# Design review: a minibinder for TatA

The target was preprotein translocase subunit TatA from Pseudomonadota.

Target sequence: MHESSSIGSNVHNALENYLQDKEWEIVNDGSYISKNSILILKTFLNNLVNDIDEVWGLESGLILDGLYAGTADCIGVYNGKESLIDFKTAKKVKPKEWIEDYFLQCAAYANAHNVMYDTKIEQIVILMVDRNQEYKKFIVNNREFDHYTNKWKQRLIKFHNEVFK

Starting binder: MSENEKKLIKEINKIKDSLRKLQKIYKKRLEEGEDSKYSKALESLVVPDEELEKRLKRFEDIVLDIYDEYNK

Predicted starting complex, target first:
């Protein structure tokens, strides 16, 4: 757990710096953590971040501390669409079905952002790299985004009925 | 205000606090200057302080309206 947490932190910090045109390279100090952080970061940079067109907000853990626990790291434009963008490091890549609650949380935050800032965030992007440098994109947009927005609204109704009744 | 509504408002306030933090990030980045990748939307994303709380209240009202519609 400590190694997983430290690798994730190293990679997130480096990605934030890269996207801001700051010094981003991770120093190889010979440790397992630094070596794996470098490999995972390289996988993100070579394969996953090229479609990020604009970065509006950027901060590791920039996110929902509300009705649903969740995180996003970046708000901006991905492949031409206003998006919540999250970077995940994992031991192994996960099926999309296993992260459904995260998509609900992102849909809630996107809707709040749209009210607050008059934006049209209707895309959620998860960019994931695992410890073997396998990577996966999870993109939720269009009708699927509407599906998660509706499920979020239904969960609000159900939450009140089940908790308050 | 009912206890159920008070509990919902507490959960909404967590989202509002996240949006207040985000506003500070947008303001900081606009003030620091930008490379071309960051700057295109920031002026439209910074909300005046007096307007910020109105917009957060608008979000809260939307959620409470959803709750009231289904619990009448």
């Amino acid at each position: 757990m400590h190694e997983s947490s430290s690798i994730g932190s190293n990679v997130h910090n480096a990605l934030e710096n890269y996207l801001q045109d700051k010094e981003w390279e991770i120093v190889n100090d010979g440790s397992y953590i630094s070596k794996n952080s470098i490999l995972i970061l390289k996988t993100f940079l070579n394969n996953l971040v090229n479609d990020i067109d604009e970065v509006w907000g950027l901060e590791s853990g920039l996110i929902l501390d509300g009705l649903y626990a969740g995180t996003a790291d970046c708000i901006g434009v991905y492949n031409g669409k206003e998006s919540l963008i999250d970077f995940k490091t994992a031991k192994k890549v996960k099926p999309k079905e296993w992260i459904e609650d995260y998509f609900l949380q992102c849909a809630a935050y996107a809707n709040a952002h749209n009210v607050m800032y008059d934006t049209k965030i209707e895309q959620i992007v998860i960019l994931m790299v695992d410890r073997n440098q396998e990577y996966k994109k999870f993109i939720v947009n269009n009708r699927e985004f509407d599906h998660y927005t509706n499920k979020w609204k239904q969960r609000l109704i159900k939450f009140h009925n089940e908790v308050f009744k | 205000m009912s206890e159920n509504e008070k509990k919902l408002i507490k959960e909404i306030n967590k989202i509002k606090d996240s949006l207040r933090k985000l506003q500070k990030i947008y303001k900081k980045r606009l003030e620091e200057g930008e490379d071309s990748k960051y700057s295109k939307a920031l002026e439209s994303l910074v909300v005046p302080d007096e307007e910020l709380e109105k917009r957060l209240k608008r979000f809260e009202d939307i959620v409470l309206d959803i709750y009231d519609e289904y619990n009448k």

Every structure and binding effect here is a model's best estimate, computed rather than measured.

## The contacts around target W152 and W56

The first variant made the edit F59→M in the starting binder, which served as the working design. F59, on helix 3, lay against target A112, V115 and W152. The edit was predicted to weaken affinity greatly. No reliable binding pose emerged, perhaps because flexible methionine could not replace a broad, rigid ring beside the tryptophan.

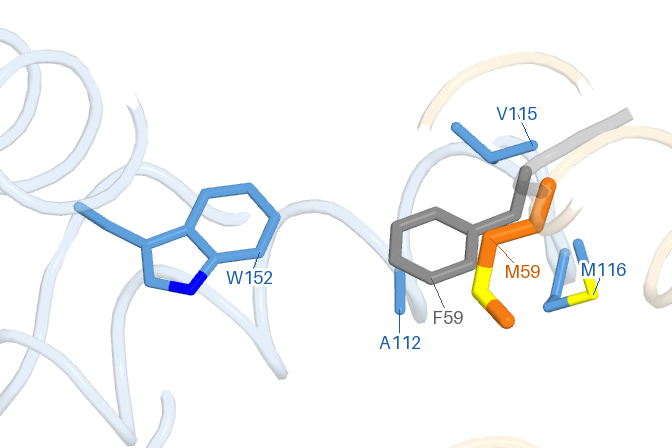
F59→M near target A112, V115, M116 and W152, with the old side chain gray, the new one orange and target residues blue. Throughout, dashed lines are the polar contacts of just the one model drawn; some don't hold up in repeat predictions, and the text doesn't count them.

Y26→I changed a helix 1 tyrosine that rested on target W56, G57 and Y117 and hydrogen-bonded to H113. This variant probably bound far worse, according to the model. Its placement was uncertain, and isoleucine likely lacked both the reach of the ring and the hydroxyl needed for that bond.

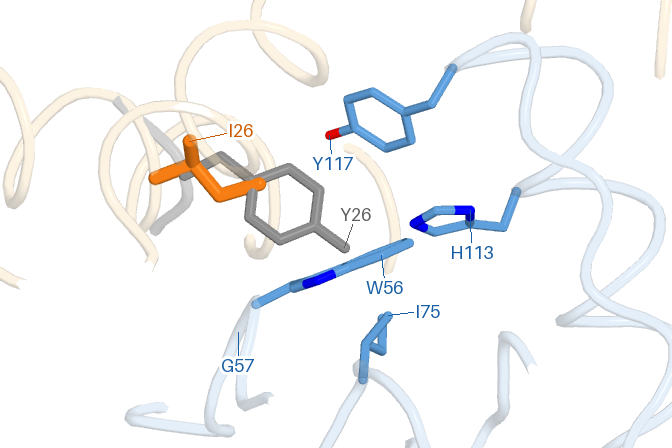
Y26→I among target W56, G57, I75, H113 and Y117.

A41→L enlarged a helix 2 alanine that sat against target W56. The expected effect on affinity was strongly detrimental. The model could not settle on a complex, possibly because there was too little room for leucine.

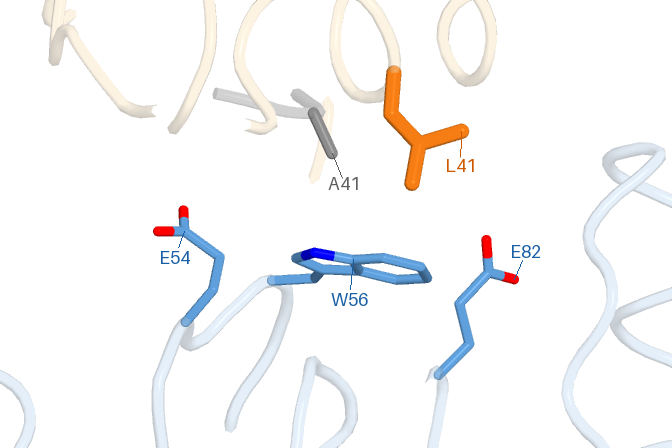
A41→L beside target E54, W56 and E82.

L45→V and F59→L came together. L45, on helix 2, touched target W56 and Y117, while F59 met A112, V115 and W152. The pair lowered predicted affinity sharply and left no dependable pose. Both edits removed hydrophobic bulk, and the leucine result fitted a need for a ring at 59, but neither edit was isolated.

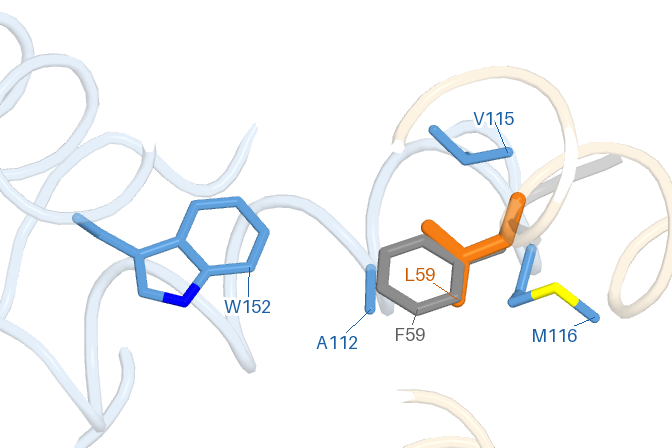
F59→L near target A112, V115, M116 and W152.

## Along binder helix 1

K14→Y was paired with Q23→I. K14 had no stable target contact, whereas Q23 hydrogen-bonded to target Y117. The variant was predicted to bind much worse and could not be placed with confidence. Isoleucine could not supply glutamine's side-chain hydrogen bond, although the added tyrosine may also have been responsible.

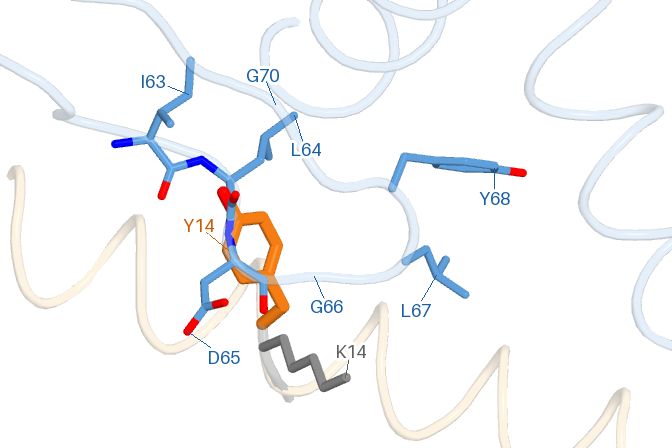
K14→Y near target I63 through Y68 and G70, with the variant laid onto the earlier design's pose.

I25→D replaced an isoleucine that leaned on target E59. The computed effect on affinity was detrimental, and the pose was unresolved. Aspartate would have put a negative charge beside the glutamate while removing nonpolar surface, either of which could have hurt.

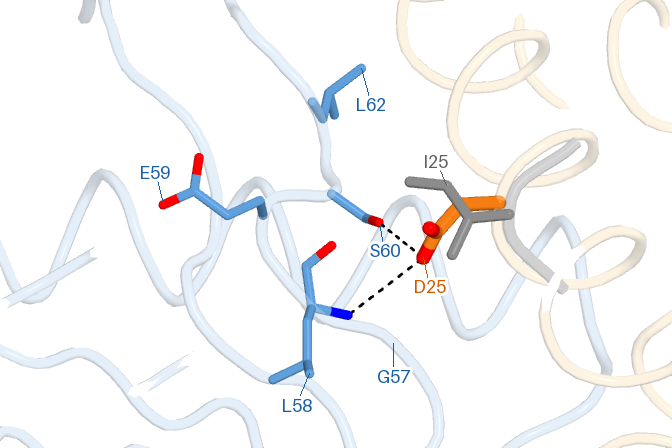
I25→D beside target G57, L58, E59, S60 and L62.

Y26→L returned to the tyrosine that met target W56, G57, H113 and Y117. This edit was expected to weaken affinity severely, and it gave no trustworthy complex. With the isoleucine result, it suggested that hydrophobicity alone was insufficient here, though the ring and hydroxyl were never tested separately.

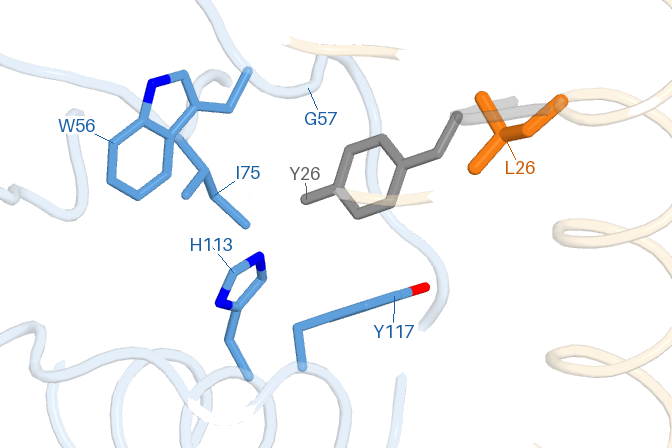
Y26→L among target W56, G57, I75, H113 and Y117.

I15→V trimmed a residue that only grazed target L64 and A112. The variant bound worse in the prediction, with no well-defined pose. Such faint contacts did not explain the loss.

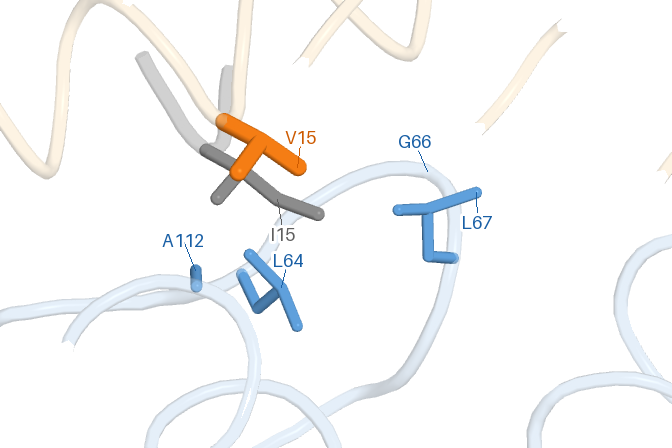
I15→V near target L64, G66, L67 and A112.

## The flanks near target V55 and F159

K7→L and Y38→W were made together. K7, early in helix 1, had no lasting target contact, and the loop residue Y38 touched target V55. The predicted effect on affinity was strongly beneficial, and this became the working design. Binder L7 and its neighbor L8 now lay against target F159, while W38 kept V55 and reached Q20. Binder I66 lost contact with target K153. More nonpolar coverage at both flanks was a plausible cause, but this variant could not divide the credit.

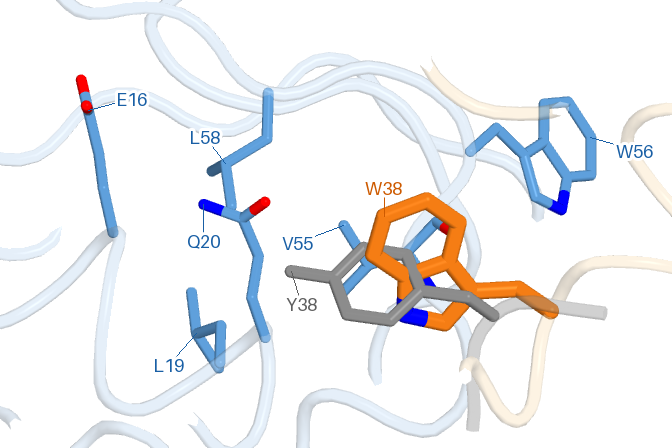
Y38→W near target E16, L19, Q20, V55, W56 and L58.

A41→G removed a methyl group that, in the new working design, just brushed target E54 and W56. Predicted affinity stayed about the same, and A41 was retained. G41 skimmed only E54. Binder W38 exchanged target Q20 for Y18 and L19, and binder K21 formed a salt bridge with target E59. Position 41 apparently needed to be small more than it needed a contact of its own.

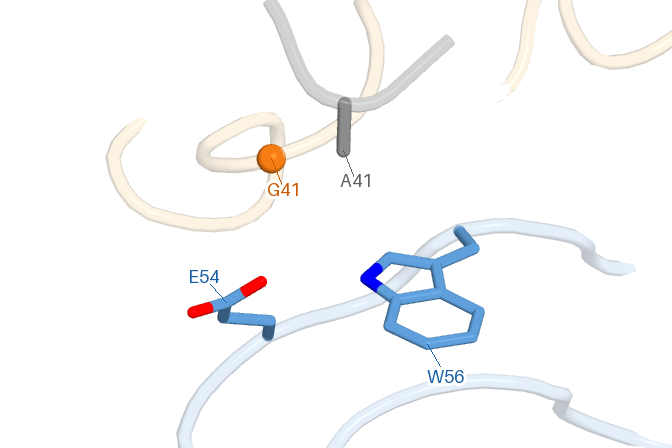
A41→G beside target E54 and W56.

N71→D altered an asparagine at the end of helix 3 that hydrogen-bonded to target H160. The model suggested that this variant bound far worse. D71 lost that bond and made only glancing contact with target N161. Binder L8 left target F159, although binder I66 regained K153. Aspartate's side chain cannot donate a hydrogen bond as asparagine's can, which may have mattered, as may its charge.

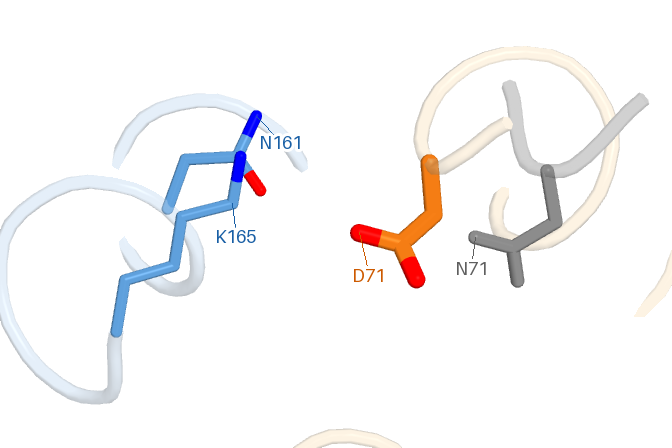
N71→D near target N161 and K165, with the old binder laid onto the new pose.

## Around target Y117 and the helix 1 face

L45→D put a charge in place of the leucine lying against target W56 and Y117. The modelled effect on affinity was heavily detrimental, and no credible pose remained. Burying a carboxylate against these rings was probably costly. The earlier valine pairing was also compatible with a need for a full-sized hydrophobic residue here.

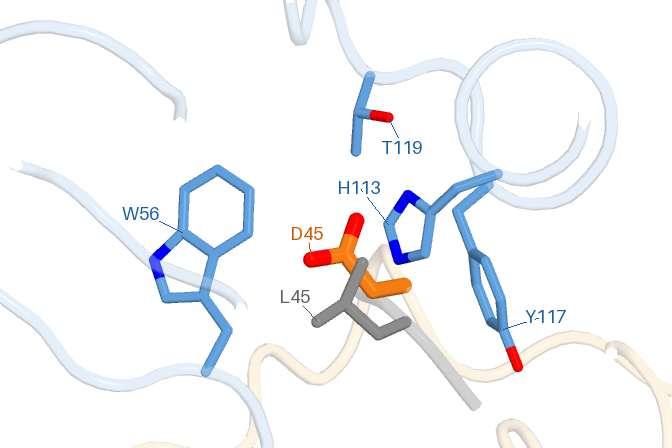
L45→D among target W56, H113, Y117 and T119.

E11→K was combined with Q23→N. E11 had no consistent target contact, and Q23 hydrogen-bonded to target Y117. The pair was predicted to weaken affinity and was not kept. K11 formed a salt bridge with target D65 and touched F159, while N23 still hydrogen-bonded to Y117. Binder R58 gained a salt bridge with target D118, and binder I66 touched K153. However, binder L8 lost target F159, and binder S18 lost its hydrogen bond to target Y109. The new contacts may not have offset a shift in helix 1, which could not be assigned to either edit.

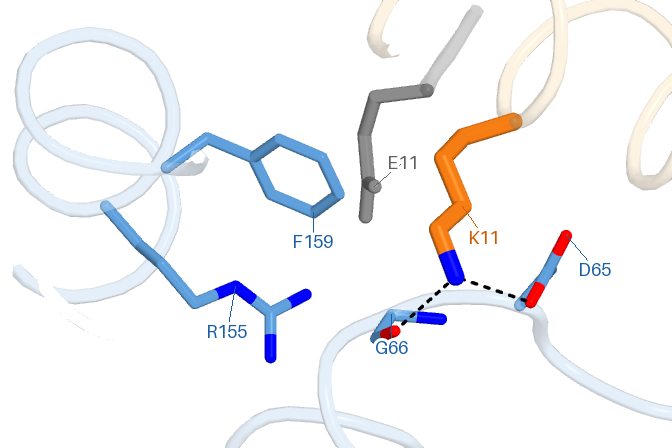
E11→K near target D65, G66, R155 and F159.

K14→F accompanied I25→L. K14 was now in faint contact with target L64, and I25 rested on target E59. This variant was expected to bind worse, so the working design stood. F14 lay along target L64, D65 and G66, and L25 moved from E59 to L62. Binder L8 again lost target F159, and binder S18 its bond to Y109. Local packing may have come at the expense of the helix's overall fit, with either edit a possible cause.

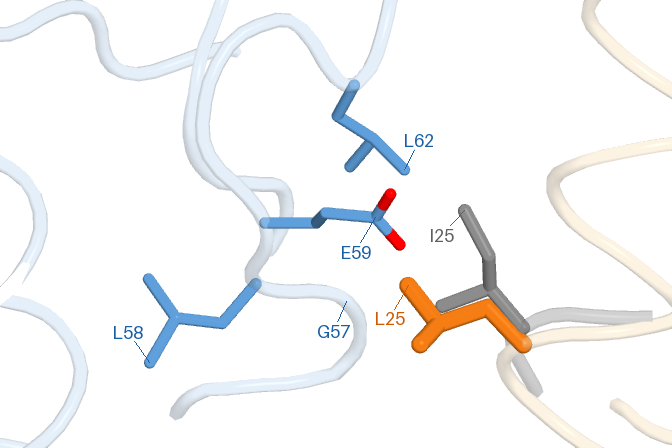
I25→L beside target G57, L58, E59 and L62.

## The patch at target W152, F159 and F164

E11→Y replaced the helix 1 glutamate that lacked a steady partner. The computed effect on affinity was beneficial, and the edit joined the working design. Y11 hydrogen-bonded to target W152 and nestled against L156, F159 and F164. Binder L7 also reached target N161, binder R58 paired with D118, and binder I66 touched K153. Tyrosine probably suited this patch because its ring covered nonpolar surface while its hydroxyl found a partner, a combination that neither glutamate nor lysine offered.

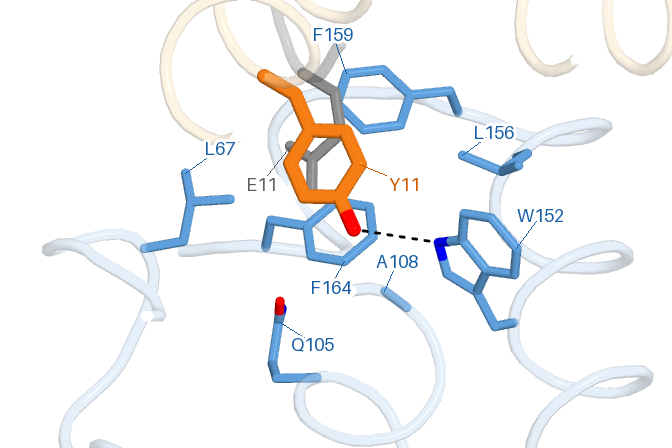
E11→Y among target L67, Q105, A108, W152, L156, F159 and F164.

L7→K was tried with A41→G. L7 touched target F159 and N161, and A41 sat against target W56. Predicted affinity was essentially unchanged, and neither edit was kept. K7 held on to F159, presumably through its aliphatic stem, while G41 only grazed target E54. Binder W38 gained target Y18 and L19, and binder L19 made a backbone hydrogen bond with target Y117. Since A41→G alone had been neutral, leucine at 7 seemed dispensable once Y11 was present. This hinted that W38 drove the earlier gain, though it was never tested alone.

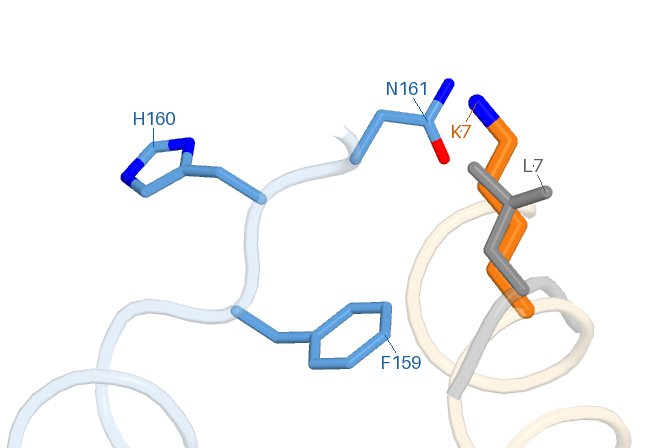
L7→K near target F159, H160 and N161.

## What the predictions favored

The best design carried K7→L, E11→Y and Y38→W. It had a confidently modelled interface and was predicted to bind far better than the starting binder.

Final binder: MSENEKLLIKYINKIKDSLRKLQKIYKKRLEEGEDSKWSKALESLVVPDEELEKRLKRFEDIVLDIYDEYNK

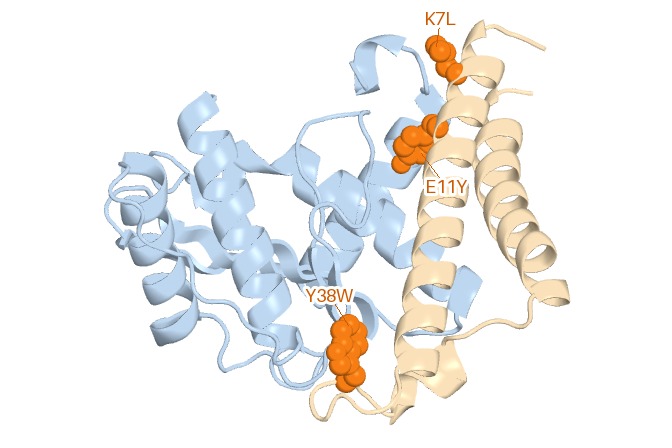
The final complex, with the target pale blue, the binder pale orange and side chains that differ from the start as orange spheres.

The predictions favored aromatic binder residues against the target's own rings: tyrosine at 26 by W56, H113 and Y117, phenylalanine at 59 by W152, and tyrosine at 11 by W152, F159 and F164. Tryptophan at 38, by target V55 and W56, was likely helpful too. Binder position 45 suited leucine, 15 and 25 suited isoleucine, and 41 needed a small residue, while 7 appeared to accept leucine or lysine. Binder N71 was worth keeping as a neutral hydrogen-bonding residue, as perhaps was Q23. Binder L19, L22, L52 and L56 added nonpolar contacts, and binder R55 and R58 paired with target D118, but none of these was varied.

The predictions argued against aliphatic replacements at binder positions 26 and 59, bulk at 41, and aspartate at 25, 45 or 71. Aromatics at 14 appeared only in unfavorable pairs. Extra contacts alone did not assure better predicted binding, and every variant seen to pull binder L8 away from target F159 fared worse.